User: The target is human thioredoxin-like protein 4B: MSFLLPKLTSKKEVDQAIKSTAEKVLVLRFGRDEDPVCLQLDDILSKTSSDLSKMAAIYLVDVDQTAVYTQYFDISYIPSTVFFFNGQHMKVDYGSPDHTKFVGSFKTKQDFIDLIEVIYRGAMRGKLIVQSPIDPKNIPKYDLLYQDI

The starting binder is a nanobody, numbered sequentially along its chain: QVQLQESGGGLVQAGGSLRLSCTTSGFTFSKYFMSWFRQAPGEEREFVGAIGPSGDITDYADSVEGRFTISRDNAKNTFYLQMNSLKTEDTAVYYCARLGPGGFGGLFIDGYDVWGQGTQVTVSS

Here is the predicted structure of the unmutated complex.
């Protein structure tokens, strides 16, 4: 079962989502709805959102209308997904240097579910950084010569 | 050591203008987001606005948007708050702040690691 995901189209809306989301992993997908990789990711997010609703709140963020946040998180590739818990930025070690965001799409729905569970459990224990459960071979790599923004 | 110093505060009549400066030292200013916050008596410190490292990106609280302008001069390690069309509600101590490494920016006060001492702005009716 999939749902239409709520969209955030301004810096103010992102601020409010961060401030108002308590006791769940806030998932912010920065991107563009028409982008082919965003479409792949958004399919996974929408199909898993109901099953994850007790652990996560998922929003699609328009990267072009939230430029302050794209600069705050140094977003150069879309989609980029950032996680919060109780107003705190959650970092994840994917086996790469950047722990502040996940770039690209997941290979499977289960990879996303597993990631949310690890973030949620870590956050409930007071951690601000967790180790990704995803097989490092399934973490997307991006060419430094290509940028979406 | 890292230092931020506000200046330019004072008394001004409603409808008037005032320009605040924040002079910085002890760090590579051009690499950091910088922000203005303010605090009225008995209230929590609130976000006024922010400016990105190059000055191309700015962000403002709704209450000041259209009236206040943030700018920076990276050669002088200084950034500014131009306040126009001042209202009595703008009366507060104004602070400049640096967004810390690894902090996410914007209105979230916990991300700012260095603060100035503040400068008083009083807007009379």
């Amino acid at each position: 079962m999939s749902f239409l995901l709520p969209k955030l189209t301004s810096k103010k809306e992102v601020d409010q989502a961060i401030k108002s989301t308590a006791e769940k992993v806030l998932v912010l997908r920065f991107g563009r709805d028409e982008d082919p990789v965003c479409l792949q990711l958004d399919d996974i997010l929408s199909k898993t959102s109901s099953d994850l609703s007790k652990m996560a709140a998922i929003y699609l963020v328009d990267v072009d209308q939230t430029a302050v946040y794209t600069q705050y998180f140094d977003i150069s590739y879309i989609p980029s997904t950032v996680f919060f818990f109780n107003g705190q930025h959650m970092k994840v070690d994917y086996g790469s240097p950047d722990h502040t965001k996940f770039v690209g799409s997941f290979k499977t729905k289960q990879d996303f579910i597993d990631l949310i569970e690890v973030i949620y459990r870590g956050a409930m224990r007071g951690k601000l950084i967790v180790q990704s459960p995803i097989d490092p071979k399934n973490i997307p790599k991006y060419d430094l010569l290509y940028q979406d923004i | 050591q890292v230092q931020l110093q506000e200046s330019g505060g004072g008394l001004v009549q409603a409808g008037g203008s005032l320009r605040l400066s924040c002079t910085t030292s002890g760090f590579t200013f051009s690499k950091y987001f910088m922000s203005w916050f303010r605090q009225a008596p008995g209230e929590e410190r609130e976000f006024v606005g922010a400016i990105g490292p190059s000055g191309d990106i700015t962000d403002y609280a709704d209450s000041v948007e259209g009236r206040f302008t943030i700018s920076r001069d990276n050669a002088k390690n200084t950034f500014y708050l131009q306040m126009n069309s001042l209202k009595t509600e703008d009366t507060a101590v104004y602070y400049c702040a640096r967004l810390g490494p690894g902090g996410f920016g914007g209105l979230f006060i916990d991300g700012y690691d260095v603060w100035g001492q503040g400068t008083q702005v009083t807007v009379s009716s």

Model: All structures and binding outcomes here are computed predictions, not laboratory measurements.

User: The binder's Leu107, in CDR3, rests against the target's Asp15 and Lys19. Would glutamate in place of Leu107 make the binder better?

Model: Probably not; it looks about the same, so the starting design remains the parent sequence, the best so far and the basis for the next variant. Glutamate forms a salt bridge with the target's Lys19 but also sits near the negative Asp15. The attraction and repulsion may cancel.

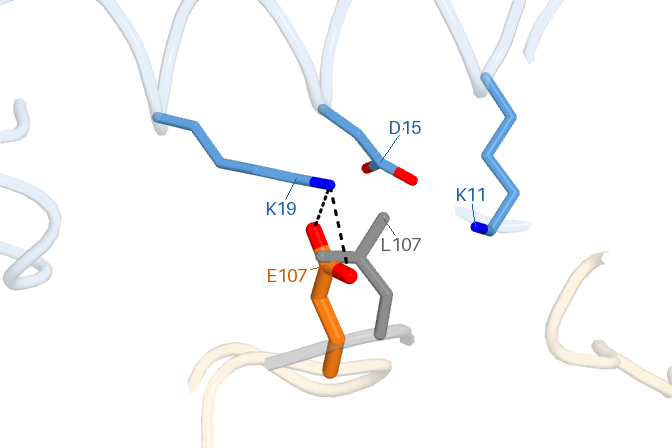
Glutamate in place of Leu107 near the target's Asp15 and Lys19, with the old side chain gray, the new one orange and target residues blue. Each close-up shows one of several predicted models, with close polar atoms joined by dashes; the text goes by what most predictions agree on, which may be fewer bonds.

User: The binder's Pro53 grazes the target's Gln71, its Phe104 meets the target's Phe73 and Phe84, and its Phe108 meets Ile18 and Lys19. Do serine in place of Pro53, threonine in place of Phe104 and tyrosine in place of Phe108 together loosen its hold?

Model: No, the predicted hold is essentially unaffected, and the parent sequence stays. Ser53 remains marginal, Thr104 keeps both partners and adds a hydrogen bond to the target's His89, and Tyr108 lies against the target's Ile18 and Phe84. Gains may offset losses, which include a salt bridge to the target's Lys12.

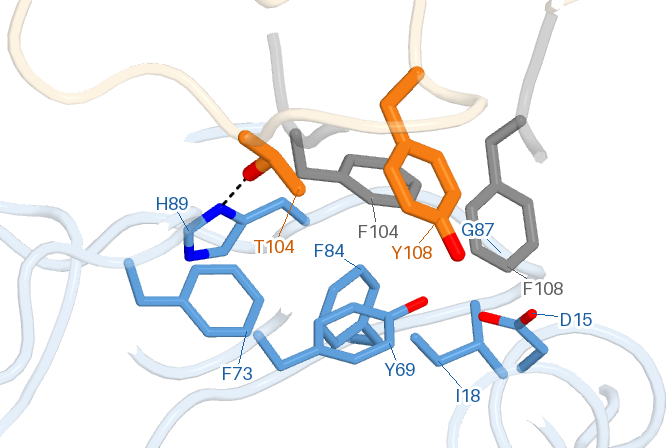
Threonine in place of Phe104 and tyrosine in place of Phe108, with the target's Ile18, Phe73, Phe84 and His89.

User: Does leucine in place of Phe108, the CDR3 residue against the target's Ile18 and Lys19, reduce affinity?

Model: Yes, predicted affinity decreases, and the replacement is dropped. The variant cannot be placed reliably on the target, so its contacts are unknown. Since tyrosine is tolerated here alongside other replacements, this patch of helix may prefer a broad aromatic ring.

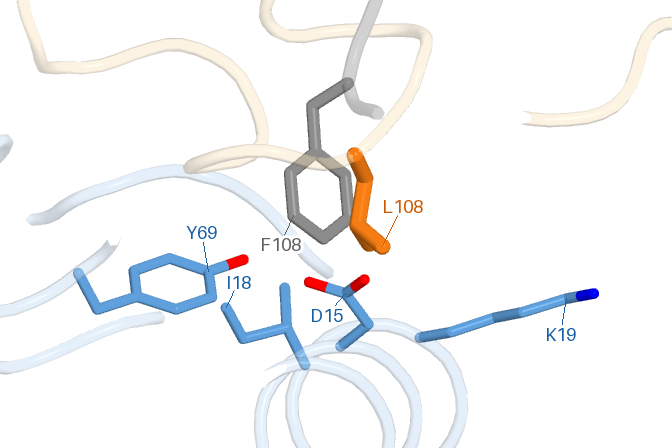
Leucine in place of Phe108, with the target's Asp15, Ile18, Lys19 and Tyr69.

User: Tyr112 in CDR3 only brushes the target's Tyr72. Would leucine in its place improve the binder?

Model: Probably not; it looks worse, so tyrosine stays. No dependable binding arrangement emerges. So faint a contact hardly explains the loss, though the ring might support the shape of CDR3.

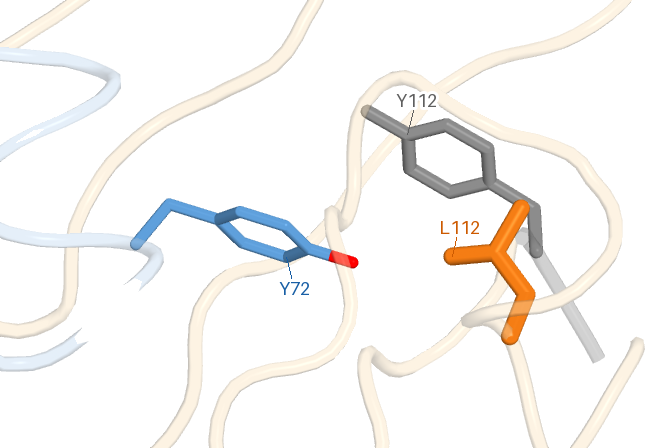
Leucine in place of Tyr112, near the target's Tyr72.

User: Does isoleucine in place of Leu107, which lies against the target's Asp15 and Lys19, weaken the binder's hold?

Model: No, the modelled hold is much the same, and leucine stays. Isoleucine touches the same two residues, probably because it matches leucine in size and hydrophobicity.

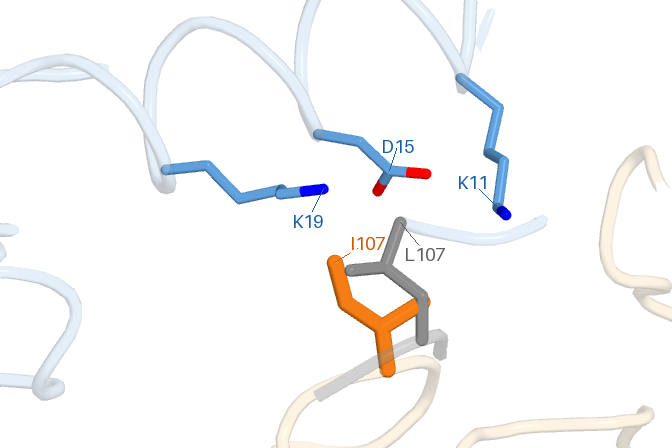
Isoleucine in place of Leu107, with the target's Lys11, Asp15 and Lys19.

User: Phe33 in CDR1 sits against the target's Gln71 and Tyr72, while Pro53 in CDR2 scarcely reaches Gln71. Do methionine in place of Phe33 and asparagine in place of Pro53 reduce affinity?

Model: No, predicted affinity increases, and both enter the parent sequence. Met33 keeps the same partners, and Asn53 gains a backbone hydrogen bond to the target's Gln71. The binder's Ala50 and Asp59 also settle against the target's Tyr72. Flexible methionine may fit the helix more closely, and removing proline frees a backbone NH, but neither replacement can be credited alone.

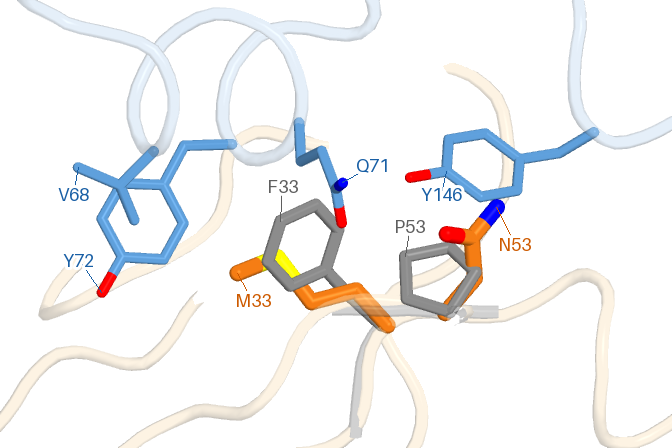
Methionine in place of Phe33 and asparagine in place of Pro53 near the target's Gln71 and Tyr72, with the old binder laid onto the new pose.

User: The binder's Tyr32 now touches the target's Tyr146, and its Ile57 touches Ala67 and Val68. Would tryptophan in place of both Tyr32 and Ile57 help?

Model: Probably not; the variant looks worse and is set aside. Trp32 has no stable contact, while Trp57 keeps its partners and adds a hydrogen bond to the target's Gln71. The binder sits differently, suggesting that one or both large rings fit the earlier arrangement poorly.

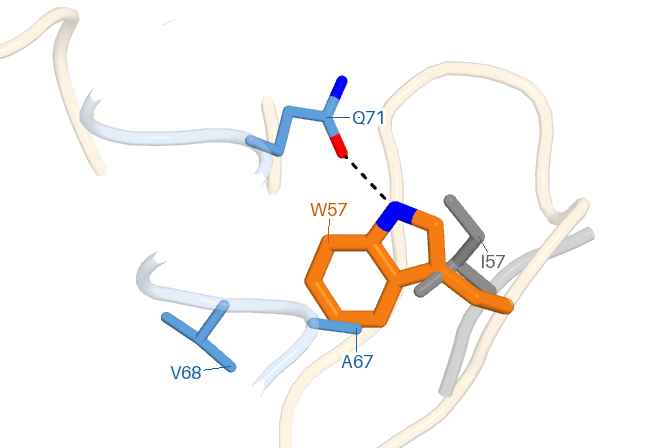
Tryptophan in place of Ile57 near the target's Ala67, Val68 and Gln71, with the old binder laid onto the new pose.

User: In this parent sequence, Leu107 has no consistent target contact. Does phenylalanine in its place loosen the hold?

Model: Yes, the predicted hold is reduced, so leucine remains. Phe107 reaches the target's Lys11, Val68 and Tyr69, with a backbone hydrogen bond to Tyr69. However, the binder shifts, losing Met33's contact with the target's Gln71 and Asp59's salt bridge to Lys11. Accommodating the ring may cost more than it returns.

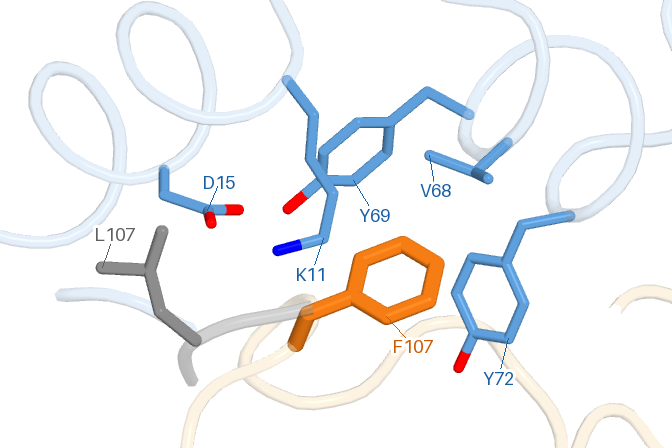
Phenylalanine in place of Leu107 near the target's Lys11, Val68 and Tyr69, with the old binder laid onto the new pose.

User: Phe104 in CDR3 contacts the target's Phe73, Val82, Phe84, His89 and Thr100. Does serine in its place reduce affinity?

Model: No, computed affinity rises, and serine joins the parent sequence. It still touches the target's Phe73 and His89 and hydrogen-bonds to His89, while the binder's Gly102 gains a backbone hydrogen bond to the target's Thr100. A small polar residue may let the loop settle where these bonds can form.

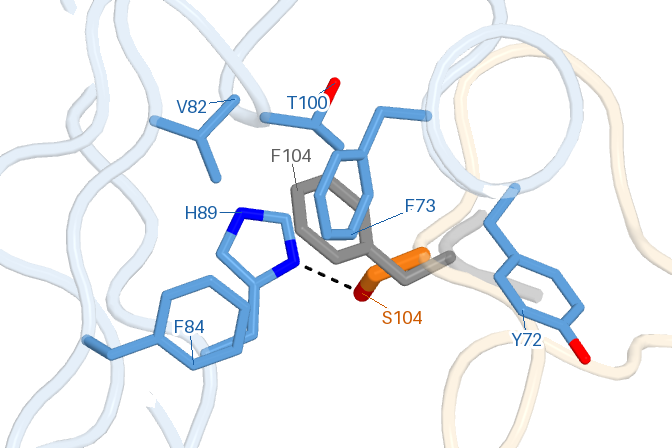
Serine in place of Phe104, with the target's Phe73, Phe84, His89 and Thr100.

User: The binder's Gly103 skims the target's Tyr72, Phe73 and Thr100, next to Ser104 and its bond to His89. Would valine in place of Gly103 and threonine in place of Ser104 be better?

Model: Probably not; the variant looks far worse and is discarded. Its position on the target is uncertain. Two adjacent beta-branched residues might restrict the loop's backbone, although their effects cannot be separated.

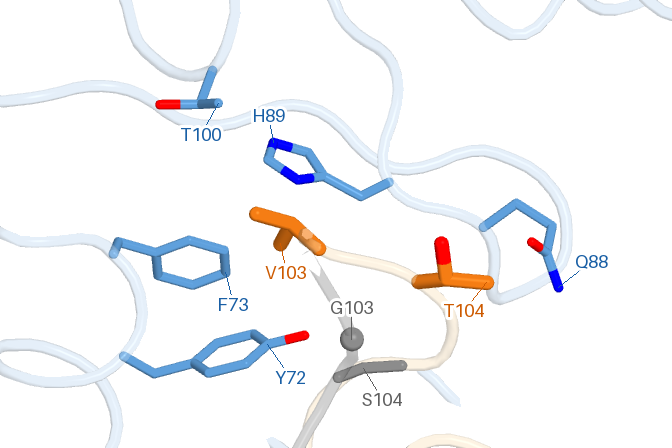
Valine in place of Gly103 and threonine in place of Ser104 near the target's Phe73, His89 and Thr100, with the old binder laid onto the new pose.

User: Tyr32 in CDR1 now hydrogen-bonds to the target's Asp148. Does arginine in its place weaken the hold?

Model: No, the expected hold is about the same, and tyrosine stays. Arginine only grazes the target's Tyr146 and Asp148, forming no salt bridge. New backbone hydrogen bonds to that tail may balance contacts lost at the target's Lys11, Lys12 and Ala67.

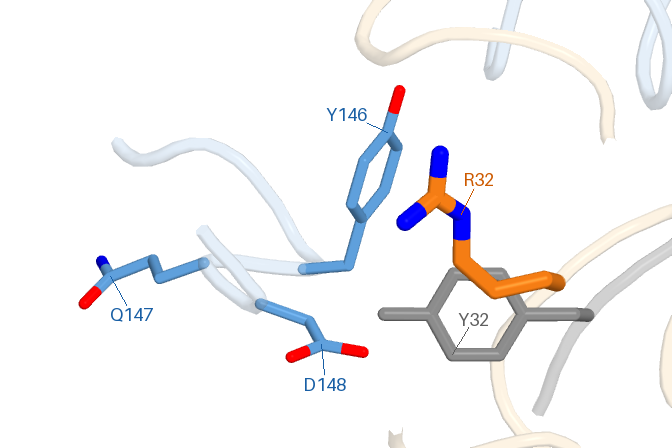
Arginine in place of Tyr32, with the target's Tyr146, Gln147 and Asp148.

User: The binder's Ser104 touches the target's Phe73 and His89, and its Phe108 touches Ile18 and Phe84. Do phenylalanine in place of Ser104 and leucine in place of Phe108 lower affinity?

Model: Yes, predicted affinity falls, and neither is kept. The binder shifts, leaving Phe104 with a backbone hydrogen bond to the target's Tyr72 and Leu108 against the target's Asp15, Ile18 and Lys19. Both may contribute, since each residue is the poorer option in an earlier single replacement.

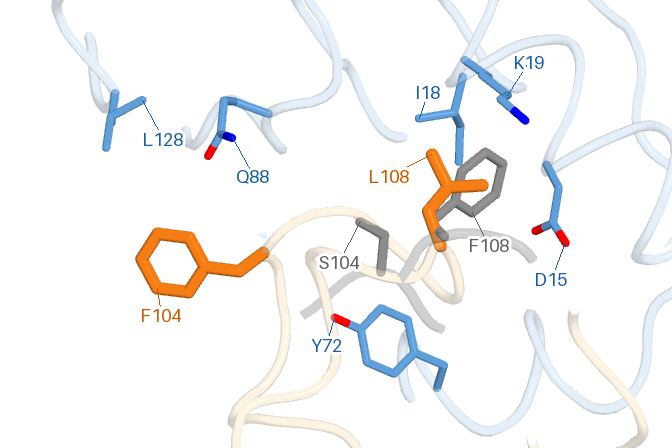
Phenylalanine in place of Ser104 and leucine in place of Phe108 near the target's Ile18, Lys19 and Tyr72, with the old binder laid onto the new pose.

User: Would tyrosine in place of Ser104, the hydrogen-bond partner of the target's His89, make the binder better?

Model: Probably not; it looks worse, so serine stays. Tyrosine lies against the target's Tyr72, Phe73, His89 and Thr100, but the binder moves, losing hydrogen bonds to His89 and Thr100 and salt bridges to Lys12. The ring seems too bulky for this arrangement of the loop.

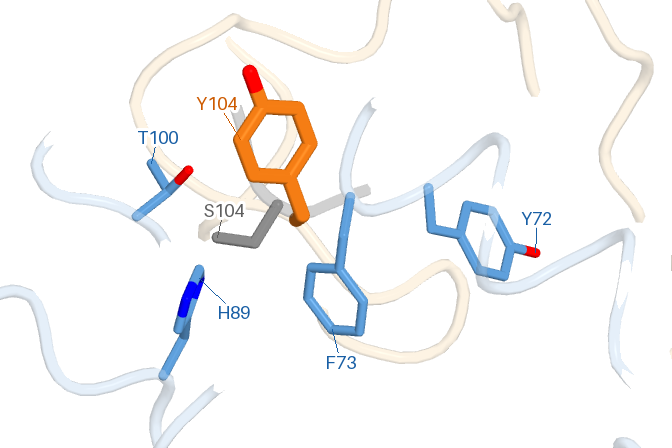
Tyrosine in place of Ser104, with the target's Tyr72, Phe73, His89 and Thr100.

User: The binder's Ile57 meets the target's Ala67, Val68 and Gln71. Its Gly105 bonds backbone to backbone with the target's Tyr72, which its Tyr112 brushes. Do methionine in place of Ile57, phenylalanine in place of Gly105 and isoleucine in place of Tyr112 loosen the hold?

Model: Yes, the predicted hold is greatly reduced, with no trustworthy placement, and the parent sequence stands. The loop may need glycine's flexibility, and losing Tyr112 is already unfavorable with leucine, but no single replacement can be blamed.

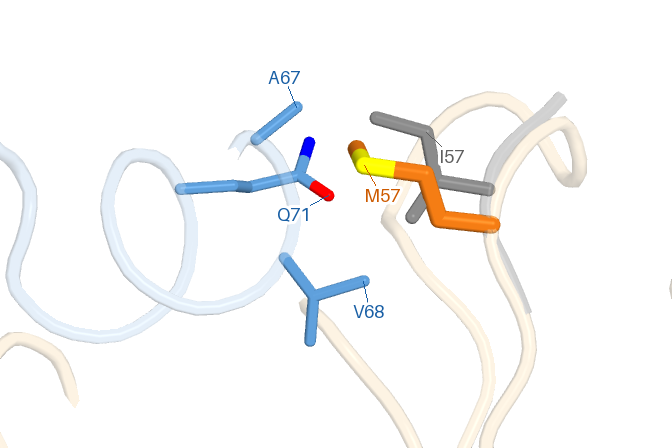
Methionine in place of Ile57, with the target's Ala67, Val68 and Gln71.

User: The binder's Lys31 has no stable contact, its Ala50 touches the target's Tyr72, and its Gly103 skims Tyr72, Phe73 and Thr100. Do glutamine in place of Lys31, valine in place of Ala50 and tyrosine in place of Gly103 reduce affinity?

Model: No, modelled affinity increases, and all three enter the parent sequence. The binder shifts, with Gln31 still unengaged and Val50 against the target's Lys11 and Val68. Tyr103 lies against the target's Tyr72, Phe73, His89 and Thr100 and makes a backbone hydrogen bond to Tyr72. Together, the added packing may outweigh the lost salt bridge to Lys11.

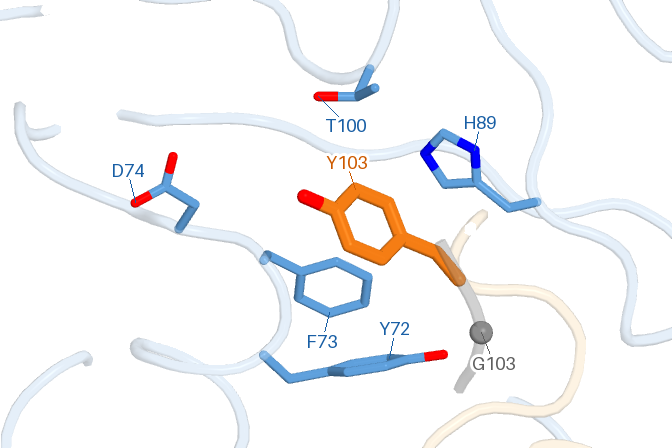
Tyrosine in place of Gly103 near the target's Tyr72, Phe73, His89 and Thr100, with the old binder laid onto the new pose.

User: The binder's Ser104 now hydrogen-bonds to the target's Gln88. Would phenylalanine in its place be an improvement?

Model: Probably not; it looks unchanged, and serine stays. The ring only brushes the target's Tyr72, Gly87 and Gln88. With the binder's Tyr103 covering the Phe73 patch, the side chain at 104 seems to matter less.

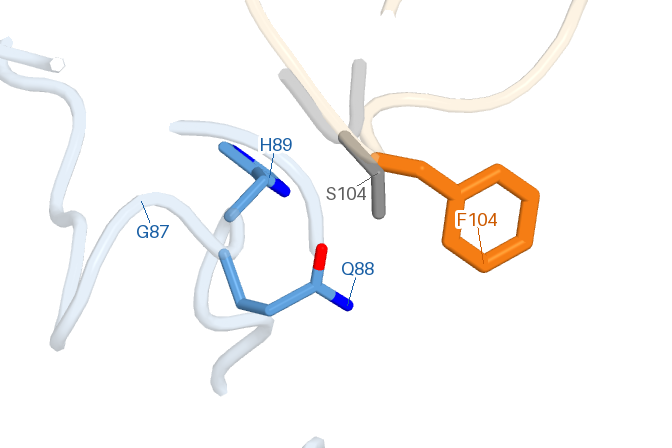
Phenylalanine in place of Ser104, with the target's Gly87, Gln88 and His89.

User: The binder's Met33 touches the target's Val68, Gln71 and Tyr72, its Val50 touches Lys11 and Val68, and its Tyr103 covers the Phe73 patch. Do phenylalanine in place of Met33, alanine in place of Val50 and glycine in place of Tyr103 weaken the hold?

Model: Yes, the computed hold is far weaker, and these reversions are rejected. No reliable complex emerges, plausibly because packing on both sides of the target's Tyr72 is disturbed at once.

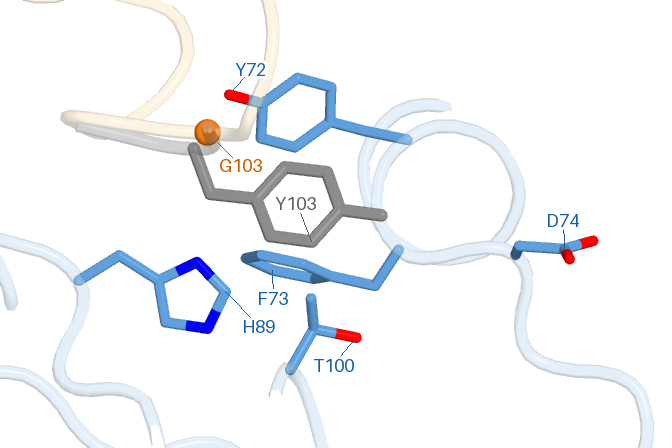
Glycine in place of Tyr103, with the target's Tyr72, Phe73, His89 and Thr100.

User: Leu99 in CDR3 rests on the target's Tyr72. Does threonine in its place reduce affinity?

Model: No, predicted affinity increases, and threonine is kept. It still touches the target's Tyr72, whose hydrogen bond to the binder's backbone moves from Tyr103 to Gly105, while the bond to the target's Gln88 disappears. The smaller residue may ease the loop's fit, though the contacts do not clearly explain the gain.

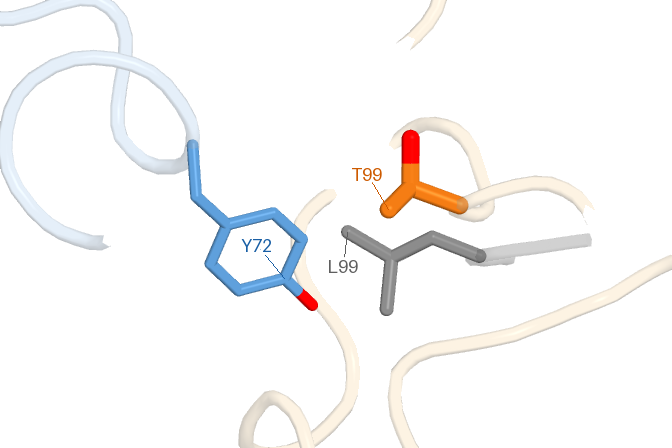
Threonine in place of Leu99, beside the target's Tyr72.

User: Which design is best overall?

Model: The Thr99 variant, which also carries Gln31, Met33, Val50, Asn53, Tyr103 and Ser104, is predicted to be far better than the start, with a confidently modelled interface: QVQLQESGGGLVQAGGSLRLSCTTSGFTFSQYMMSWFRQAPGEEREFVGVIGNSGDITDYADSVEGRFTISRDNAKNTFYLQMNSLKTEDTAVYYCARTGPGYSGGLFIDGYDVWGQGTQVTVSS

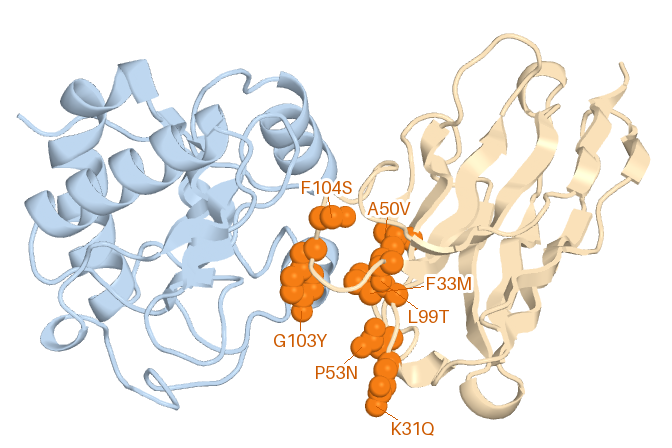
The whole final complex, with the target pale blue, the binder pale orange and side chains that differ from the start as orange spheres.

User: What does this target want from a binder?

Model: The predictions favor close packing around the target's helix from Ala67 to Phe73. Medium-sized hydrophobic side chains at binder positions 33, 50, 57 and 107 supply it, along with Thr99 and backbone hydrogen bonds from Asn53, Gly105 and Leu107.

They also favor aromatic rings at 103, against the target's Tyr72, Phe73, His89 and Thr100, and at 108, against its Asp15, Ile18 and Lys19, although Tyr103 is never tested alone. In the framework, Phe47 rests on the target's Lys11, and Asp62 pairs with its Lys12. Serine suits position 104, especially while it faces the target's Phe73 and His89.

The predictions disfavor leucine at 108 or 112 and phenylalanine at 107. From combined replacements, they also caution against tryptophans at 32 and 57, a beta-branched pair at 103 and 104, and bulk at 105.